# Designing a minibinder against an archaeal dTDP-4-dehydrorhamnose 3,5-epimerase

The target is an archaeal dTDP-4-dehydrorhamnose 3,5-epimerase, an enzyme of rhamnose biosynthesis.

Target sequence: MPFEIQNTEIEDVKLIKIKKFDDERGFFEELYRNNVFHELGIKNNFNQINLSYSKKNVFRGFHFQRNPKPQGKLVTVISGRIIDYAIDLRRRSVYYKKHVCYELENGRMLFIPEGFAHGFLALEDSYVLYLATNEFDINLDSGVIYNDDELNIKLPDNIIISEKDRSLKKLNELDIDF

Starting binder, 65 residues: MTLAEQVQQLIDEQGGPQAVLAAIMLARRAYANPKKYNKEDFEKAMKIIEKAMKKYGMMVEDDDN

Predicted complex (target, then binder):
């Protein structure tokens, strides 16, 4: 079993440790295996692969995609180091508006279910890869502004944020039906 | 073979999103292995991967985390 799964404080969010592989020789098959993840309780199908590069102190988020095509995400770090955030936006969840965050680097992944907002802070220059359940749909793309007081999430003063992410709305201004 | 050459060969021979994922995982492992890691070679490999991701419509730069 190349993966170890740990529950987080929000039980549907899973922290995954990737076991080390021997790599002194050429070719390897892909390491993600759908049936293995299904056996471990992550039964989603992933239909899109995204790669981002973020310089140190860049923050991206908090992003989500609305119904009917919400995105669950399996987040991993190719190089560098991030703090990865998951915010529960499911209105009937006992964890509604609660978050977890974890430092991710090479060897650790975070599974963030559908109905969550996602963001990350790059602690160093980082290539971040994630698999998404539903494909990106610009008409359903949404997000929560990083400094929304309702989230009780503190980010450093020196973060670098895109114009798009700086102009996101507060949670109480969004019509979220998760 | 260098990491960049291995990544290019894998993408050329197999193609598609599965080849790109395999190449990404190969690069991840090289990055984590002090005996194999070379910064210049890794950066070249990642550029090859980025190009392949764009070819297959897989890369989303600043619009999605």
């Amino acid at each position: 079993m190349p993966f170890e799964i740990q529950n987080t404080e929000i039980e549907d969010v899973k922290l995954i440790k990737i076991k080390k592989f021997d790599d002194e020789r050429g070719f390897f098959e892909e390491l993600y295996r759908n049936n293995v993840f299904h056996e471990l309780g992550i039964k989603n199908n992933f239909n899109q692969i995204n790669l981002s590069y973020s310089k140190k102190n860049v923050f991206r988020g908090f992003h989500f995609q609305r119904n009917p095509k919400p995105q669950g995400k399996l987040v991993t770090v190719i190089s560098g180091r991030i703090i990865d955030y998951a915010i529960d936006l499911r209105r009937r969840s006992v964890y509604y508006k609660k978050h977890v965050c974890y430092e991710l680097e090479n060897g650790r992944m975070l599974f963030i279910p559908e109905g969550f907002a996602h963001g990350f802070l790059a602690l160093e220059d980082s290539y971040v890869l994630y698999l998404a359940t539903n494909e990106f749909d610009i008409n359903l793309d949404s997000g929560v502004i990083y400094n929304d007081d309702e989230l009780n999430i503190k980010l450093p003063d020196n973060i670098i944020i895109s114009e798009k992410d700086r102009s996101l709305k507060k949670l109480n201004e969004l019509d979220i039906d998760f | 073979m260098t990491l960049a050459e291995q990544v290019q060969q894998l993408i050329d021979e197999q193609g598609g999103p599965q080849a790109v994922l395999a190449a990404i995982m190969l690069a991840r492992r090289a990055y984590a292995n002090p005996k194999k890691y070379n910064k210049e070679d890794f950066e070249k490999a990642m550029k090859i991967i980025e190009k392949a991701m764009k070819k297959y419509g897989m890369m989303v730069e600043d619009d999605d985390n």

The site lies largely on the target's β-strands, including I49 to K55, T76 to S79 and Y127 to L131, with neighbouring loops and helices around them. All structures and binding effects here are predictions from modelled interfaces, not measurements. Each round modifies the incumbent, the best design so far, and is compared with it.

## Round 1: R28Q/D63W

R28Q/D63W vs. the incumbent: the predicted binding advantage goes to the incumbent. The binder's R28, in helix 2, lies against target I78 and hydrogen-bonds to target N106 and the backbone of V77. Binder D63, in the C-terminal tail, has no consistent partner.

The variant cannot be placed reliably. Glutamine's shorter reach and lack of charge may be responsible, but so may the bulky tryptophan. Neither swap is kept.

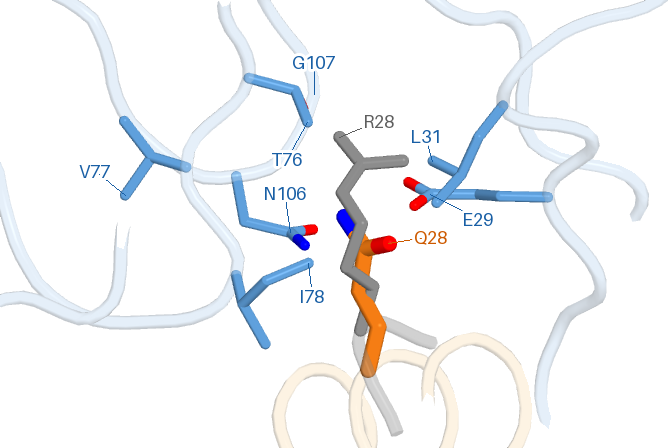
R28Q near target V77, I78 and N106, with the old side chain in gray, the new one in orange and target residues in blue. The close-ups each come from a single predicted structure, whose polar contacts are dashed; only those that persist from model to model count as bonds in the text.

## Round 2: I24L

I24L seems to enhance affinity in the model. The binder's I24, in helix 2, rests on target I78 and L129. Leucine keeps these contacts and also reaches target L51, although binder E50 stops packing against target Y127. Moving the branch point away from the backbone may suit this hydrophobic surface, and leucine is also the better helix former. I24L joins the incumbent.

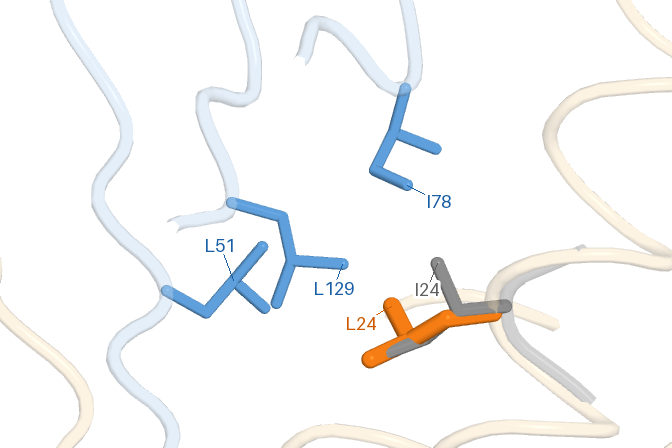
I24L beside target L51, I78 and L129.

## Round 3: Y31F

If Y31F is made, the binder is predicted to bind much worse. The binder's Y31, in helix 2, sits against target S79 and hydrogen-bonds to the backbone of G80. With phenylalanine, no dependable binding arrangement emerges. Only the hydroxyl is removed, which suggests that a polar tip matters at this edge of the site. Y31 stays.

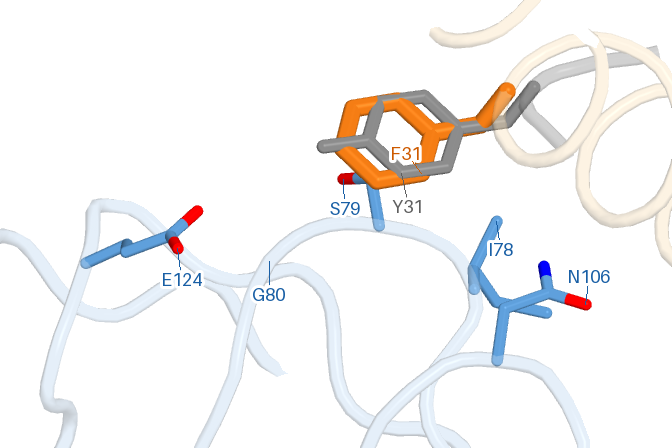
Y31F with target I78, S79, G80 and N106.

## Round 4: F42I

Introducing F42I is expected to lower binding. The binder's F42, in helix 3, covers target I78, S79 and Y127, whereas isoleucine makes no lasting contact.

The binder shifts: its L21 meets target I49 and its Y31 meets target I78, but Y31 loses the bond to target G80 and M46 leaves target L51. A smaller, branched side chain probably cannot span the surface that the ring covers. F42 stays.

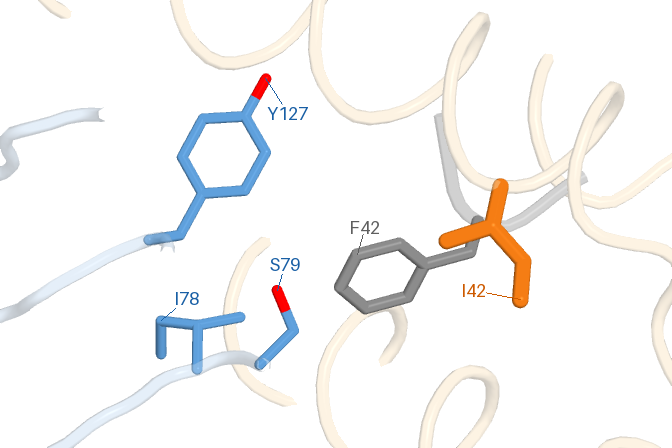
F42I facing target I78, S79 and Y127.

## Round 5: M46I

If the binder is given M46I, it will likely bind far worse. The binder's M46, in helix 3, nestles among target L51, I78 and Y127, and the variant has no convincing placement. Both side chains are hydrophobic, so the likely issue is shape: methionine is long and flexible, while isoleucine carries its bulk near the helix. M46 stays.

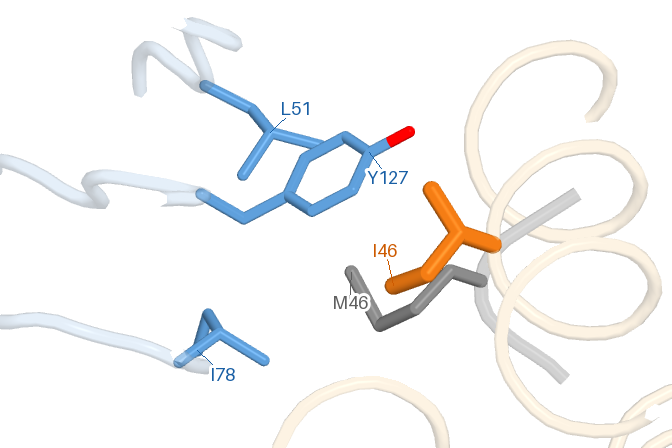
M46I among target L51, I78 and Y127.

## Round 6: Q18N/R28K

Applied to the incumbent, Q18N/R28K favors binding in the prediction. Both positions are in the binder's helix 2, and residue 18 has no regular target contact before or after. R28 spreads its hydrogen bonds over target T76, V77 and N106. Lysine concentrates them on N106, including its backbone, and still lies along target I78.

Elsewhere, binder L21, E50 and D63 gain packing on target I49, Y127 and S54 respectively, while binder L24 leaves I78. Lysine retains a positive charge on a long stem, which plausibly suits backbone carbonyls beside a hydrophobic patch, but its share of the gain is not isolated. Both swaps are carried forward.

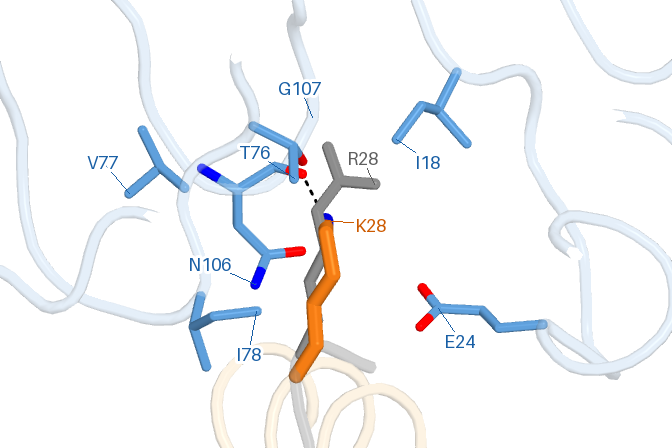
R28K near target T76, V77, I78 and N106.

## Round 7: L24S/K36V

L24S/K36V vs. the incumbent: the variant has the predicted binding advantage. The binder's L24 rests on target L51 and L129, whereas serine only grazes I78 and L129. Binder residue 36, in a loop, has no stable contact as either lysine or valine.

Binder M53 picks up target I49 and N50, while binder L21 loses I49 and Y31 loses its bond to target G80. These contacts do not readily explain the gain. Still, a large hydrophobe at 24 appears dispensable here, as does that particular Y31 bond. Both swaps join the incumbent.

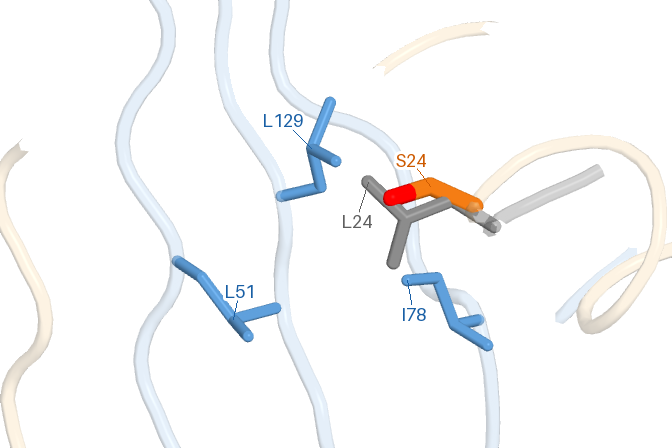
L24S beside target L51, I78 and L129.

## Round 8: M25E

M25E seems to diminish modelled affinity sharply. The binder's M25, in helix 2, lies against target F27 and L129. Glutamate merely brushes target L31, and binder L21 also loses its contact with target F28. A carboxylate is costly to strip of water and gains little from aromatic and aliphatic neighbours, which probably explains the drop. M25 stays.

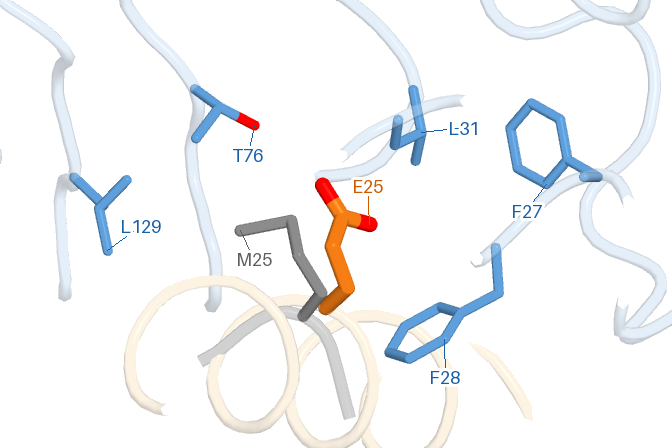
M25E with target F27, F28, L31 and L129.

## Round 9: E50N/V60P

If E50N/V60P is made, the binder is expected to bind much worse. The binder's E50, in helix 3, hydrogen-bonds to target Y127, and its V60, in the tail, lightly touches target L51. The model finds no reliable fit for the variant.

Asparagine may be too short to reach the tyrosine. Proline lacks a backbone NH and could disturb the tail where it runs along the target's strand. Either could be the cause, and both are dropped.

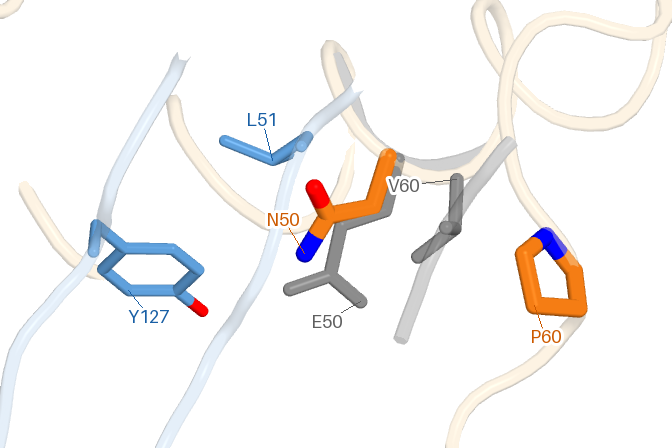
E50N/V60P near target L51 and Y127, with the variant laid onto the earlier design's pose.

## Round 10: E61F

Introducing E61F is predicted to leave binding about the same. In the tail, the binder's E61 forms backbone-to-backbone hydrogen bonds with target L51 and Y53 and rests on S52. Phenylalanine preserves all of this and adds packing on target N50. Tolerance of such different chemistry suggests that this position works mainly through its backbone. The incumbent keeps E61.

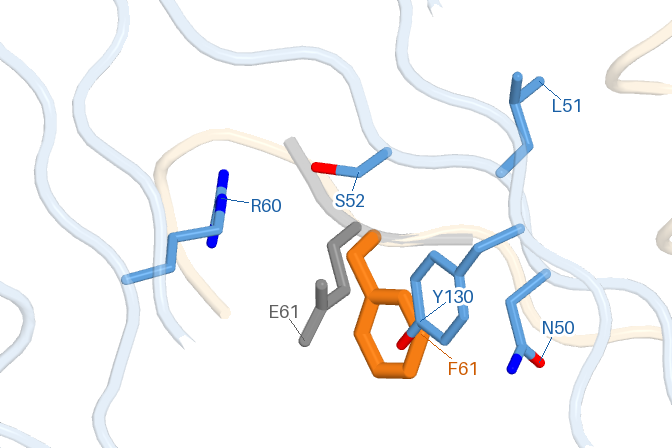
E61F alongside target N50, L51 and S52.

## Round 11: Y31S

Given Y31S, the binder will likely bind far worse. The binder's Y31 ring sits on target S79; serine gives this up and hydrogen-bonds to the backbone of target I78. Binder E61 gains a bond to target Y130 but loses its backbone pairing with Y53, and binder E50 loses its bond to target Y127.

Together with Y31F, this suggests that neither a ring nor a hydroxyl is enough alone. Y31 stays.

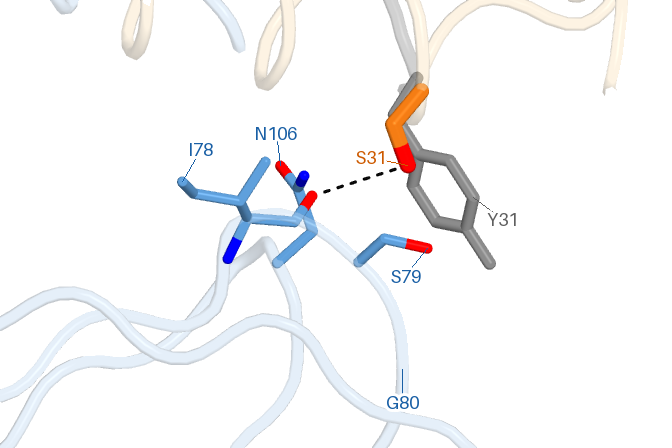
Y31S with target I78, S79, G80 and N106.

## Round 12: K28E/E61L

Applied to the incumbent, K28E/E61L strongly disfavors predicted binding. The binder's K28 lies against target F27, I78 and N106 and hydrogen-bonds with N106, while binder E61 pairs with the target's strand. The variant has no trustworthy bound structure.

Since position 61 tolerates phenylalanine, suspicion falls on the charge reversal at 28, where glutamate cannot donate to a backbone carbonyl. Leucine at 61 is not tested alone, however. Both swaps are discarded.

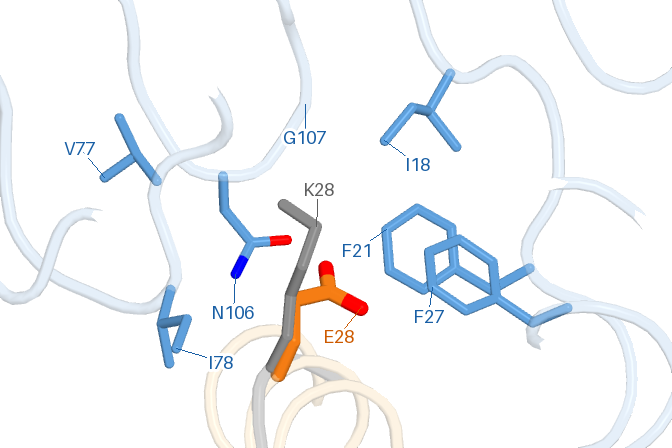
K28E near target F27, V77, I78 and N106, with the variant laid onto the earlier design's pose.

## Round 13: S24G/V60S

S24G/V60S vs. the incumbent: a large predicted binding advantage to the incumbent. Binder S24 only skims target I78 and L129, and binder V60 only skims L51, yet the variant cannot be positioned with confidence.

Such light contacts do not account for the loss. Glycine may loosen helix 2, or serine may make the tail less inclined to lie extended than valine does. Neither swap is kept.

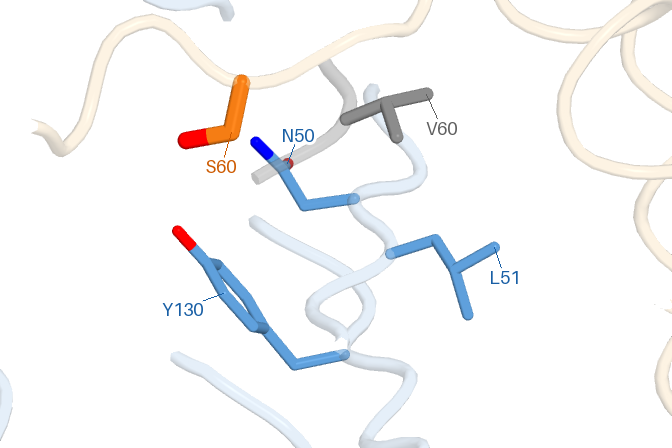
V60S near target N50, L51 and Y130, with the variant laid onto the earlier design's pose.

## Round 14: L26E/K28A

L26E/K28A seems to diminish affinity greatly, and the model gives no dependable complex. The binder's L26, in helix 2, has no persistent target contact. Alanine at 28 removes both the stem that lies on target F27 and I78 and the amine available to N106. That is a plausible cause, although a new charge at 26 could also disturb the binder's fold. Both are dropped.

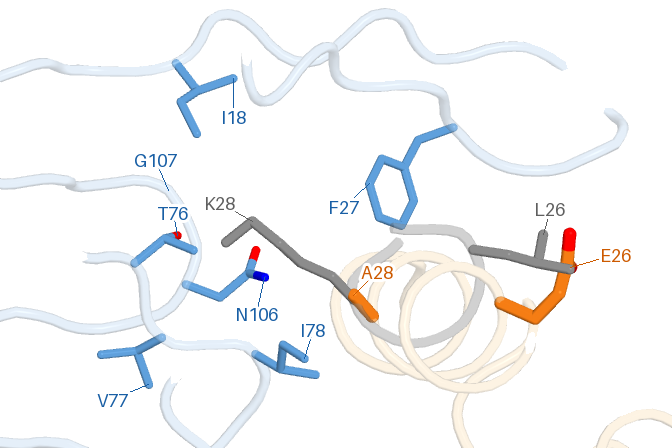
L26E/K28A with target F27, V77, I78 and N106.

## Round 15: F42Y

If F42Y is made, predicted binding becomes far worse. The binder's F42 rests against target I78 and S79, and with tyrosine no credible placement is found. The added hydroxyl may lack room or a hydrogen-bond partner. Alongside F42I, this points to a need for a flat, wholly nonpolar side chain. F42 stays.

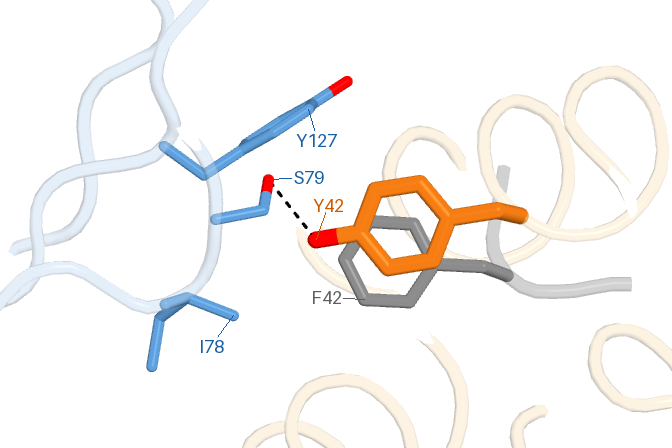
F42Y facing target I78, S79 and Y127.

## Round 16: D64A

Introducing D64A is expected to raise binding. The binder's D64, near the end of the tail, has no settled contact, whereas alanine tucks against target V58 and S162. Binder L21 gains target I49 and L129, while binder M53 leaves I49 and N50 and binder M59 leaves N50.

Removing a charge from this acidic tail may let it settle on a partly hydrophobic spot near target E163 and D165. D64A is kept.

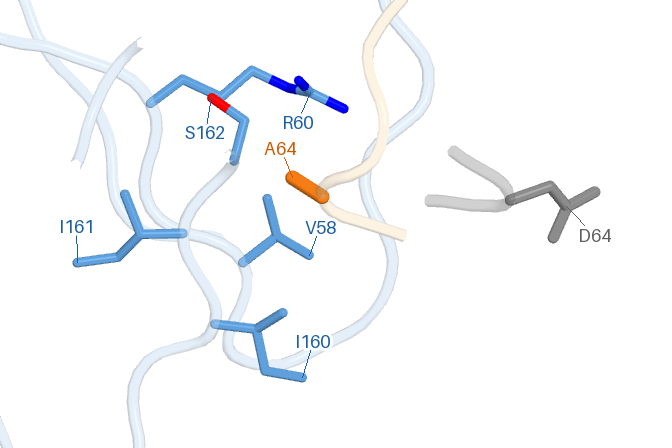
D64A beside target V58 and S162, with the old binder laid onto the new pose.

## The overall best design

The best design differs from the start by Q18N/I24S/R28K/K36V/D64A. It is predicted to bind far better, and its interface is modelled with confidence.

Final sequence: MTLAEQVQQLIDEQGGPNAVLAASMLAKRAYANPKVYNKEDFEKAMKIIEKAMKKYGMMVEDDAN

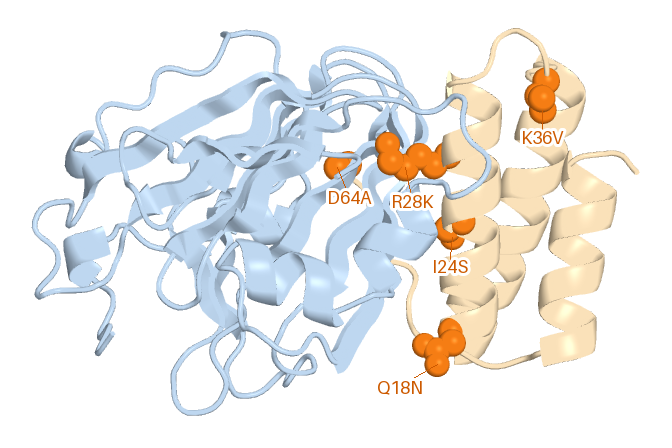
The whole final complex, with the target in pale blue, the binder in pale orange and the side chains that differ from the start as orange spheres.

## What this target wants from a binder

The predictions favor closely fitted nonpolar side chains over the target's strands. Binder F42 covers target I78 and S79, and M46 meets I78 and Y127. Binder L21 and M25 share target F28 and L129, while M53 rests on L51. Even modest swaps at 42 and 46 fare poorly, as does a negative charge at 25.

At the polar edge, the models favor tyrosine at binder 31, against target S79, and a long, positive side chain at 28, with lysine reaching target V77 and N106. Every variant lacking that charge loses ground, though each carries a second swap. Binder E50, bonded to target Y127, appears worth keeping, with the same caveat.

The tail contributes backbone pairing, in the final model from binder M58 and V60 to target L51. Further along, binder D62 forms a salt bridge with target R60, although it also lies near the like-charged D165, and N65 bonds to the backbone of target Y53 and K55. A small, uncharged residue is favored over aspartate at binder 64.

There is more freedom at binder 61, which accepts glutamate or phenylalanine, and at 24, where leucine and serine each appear in improved designs. Glycine at 24 and proline or serine at 60 occur only in paired swaps with much weaker predicted binding, so they are best treated with caution.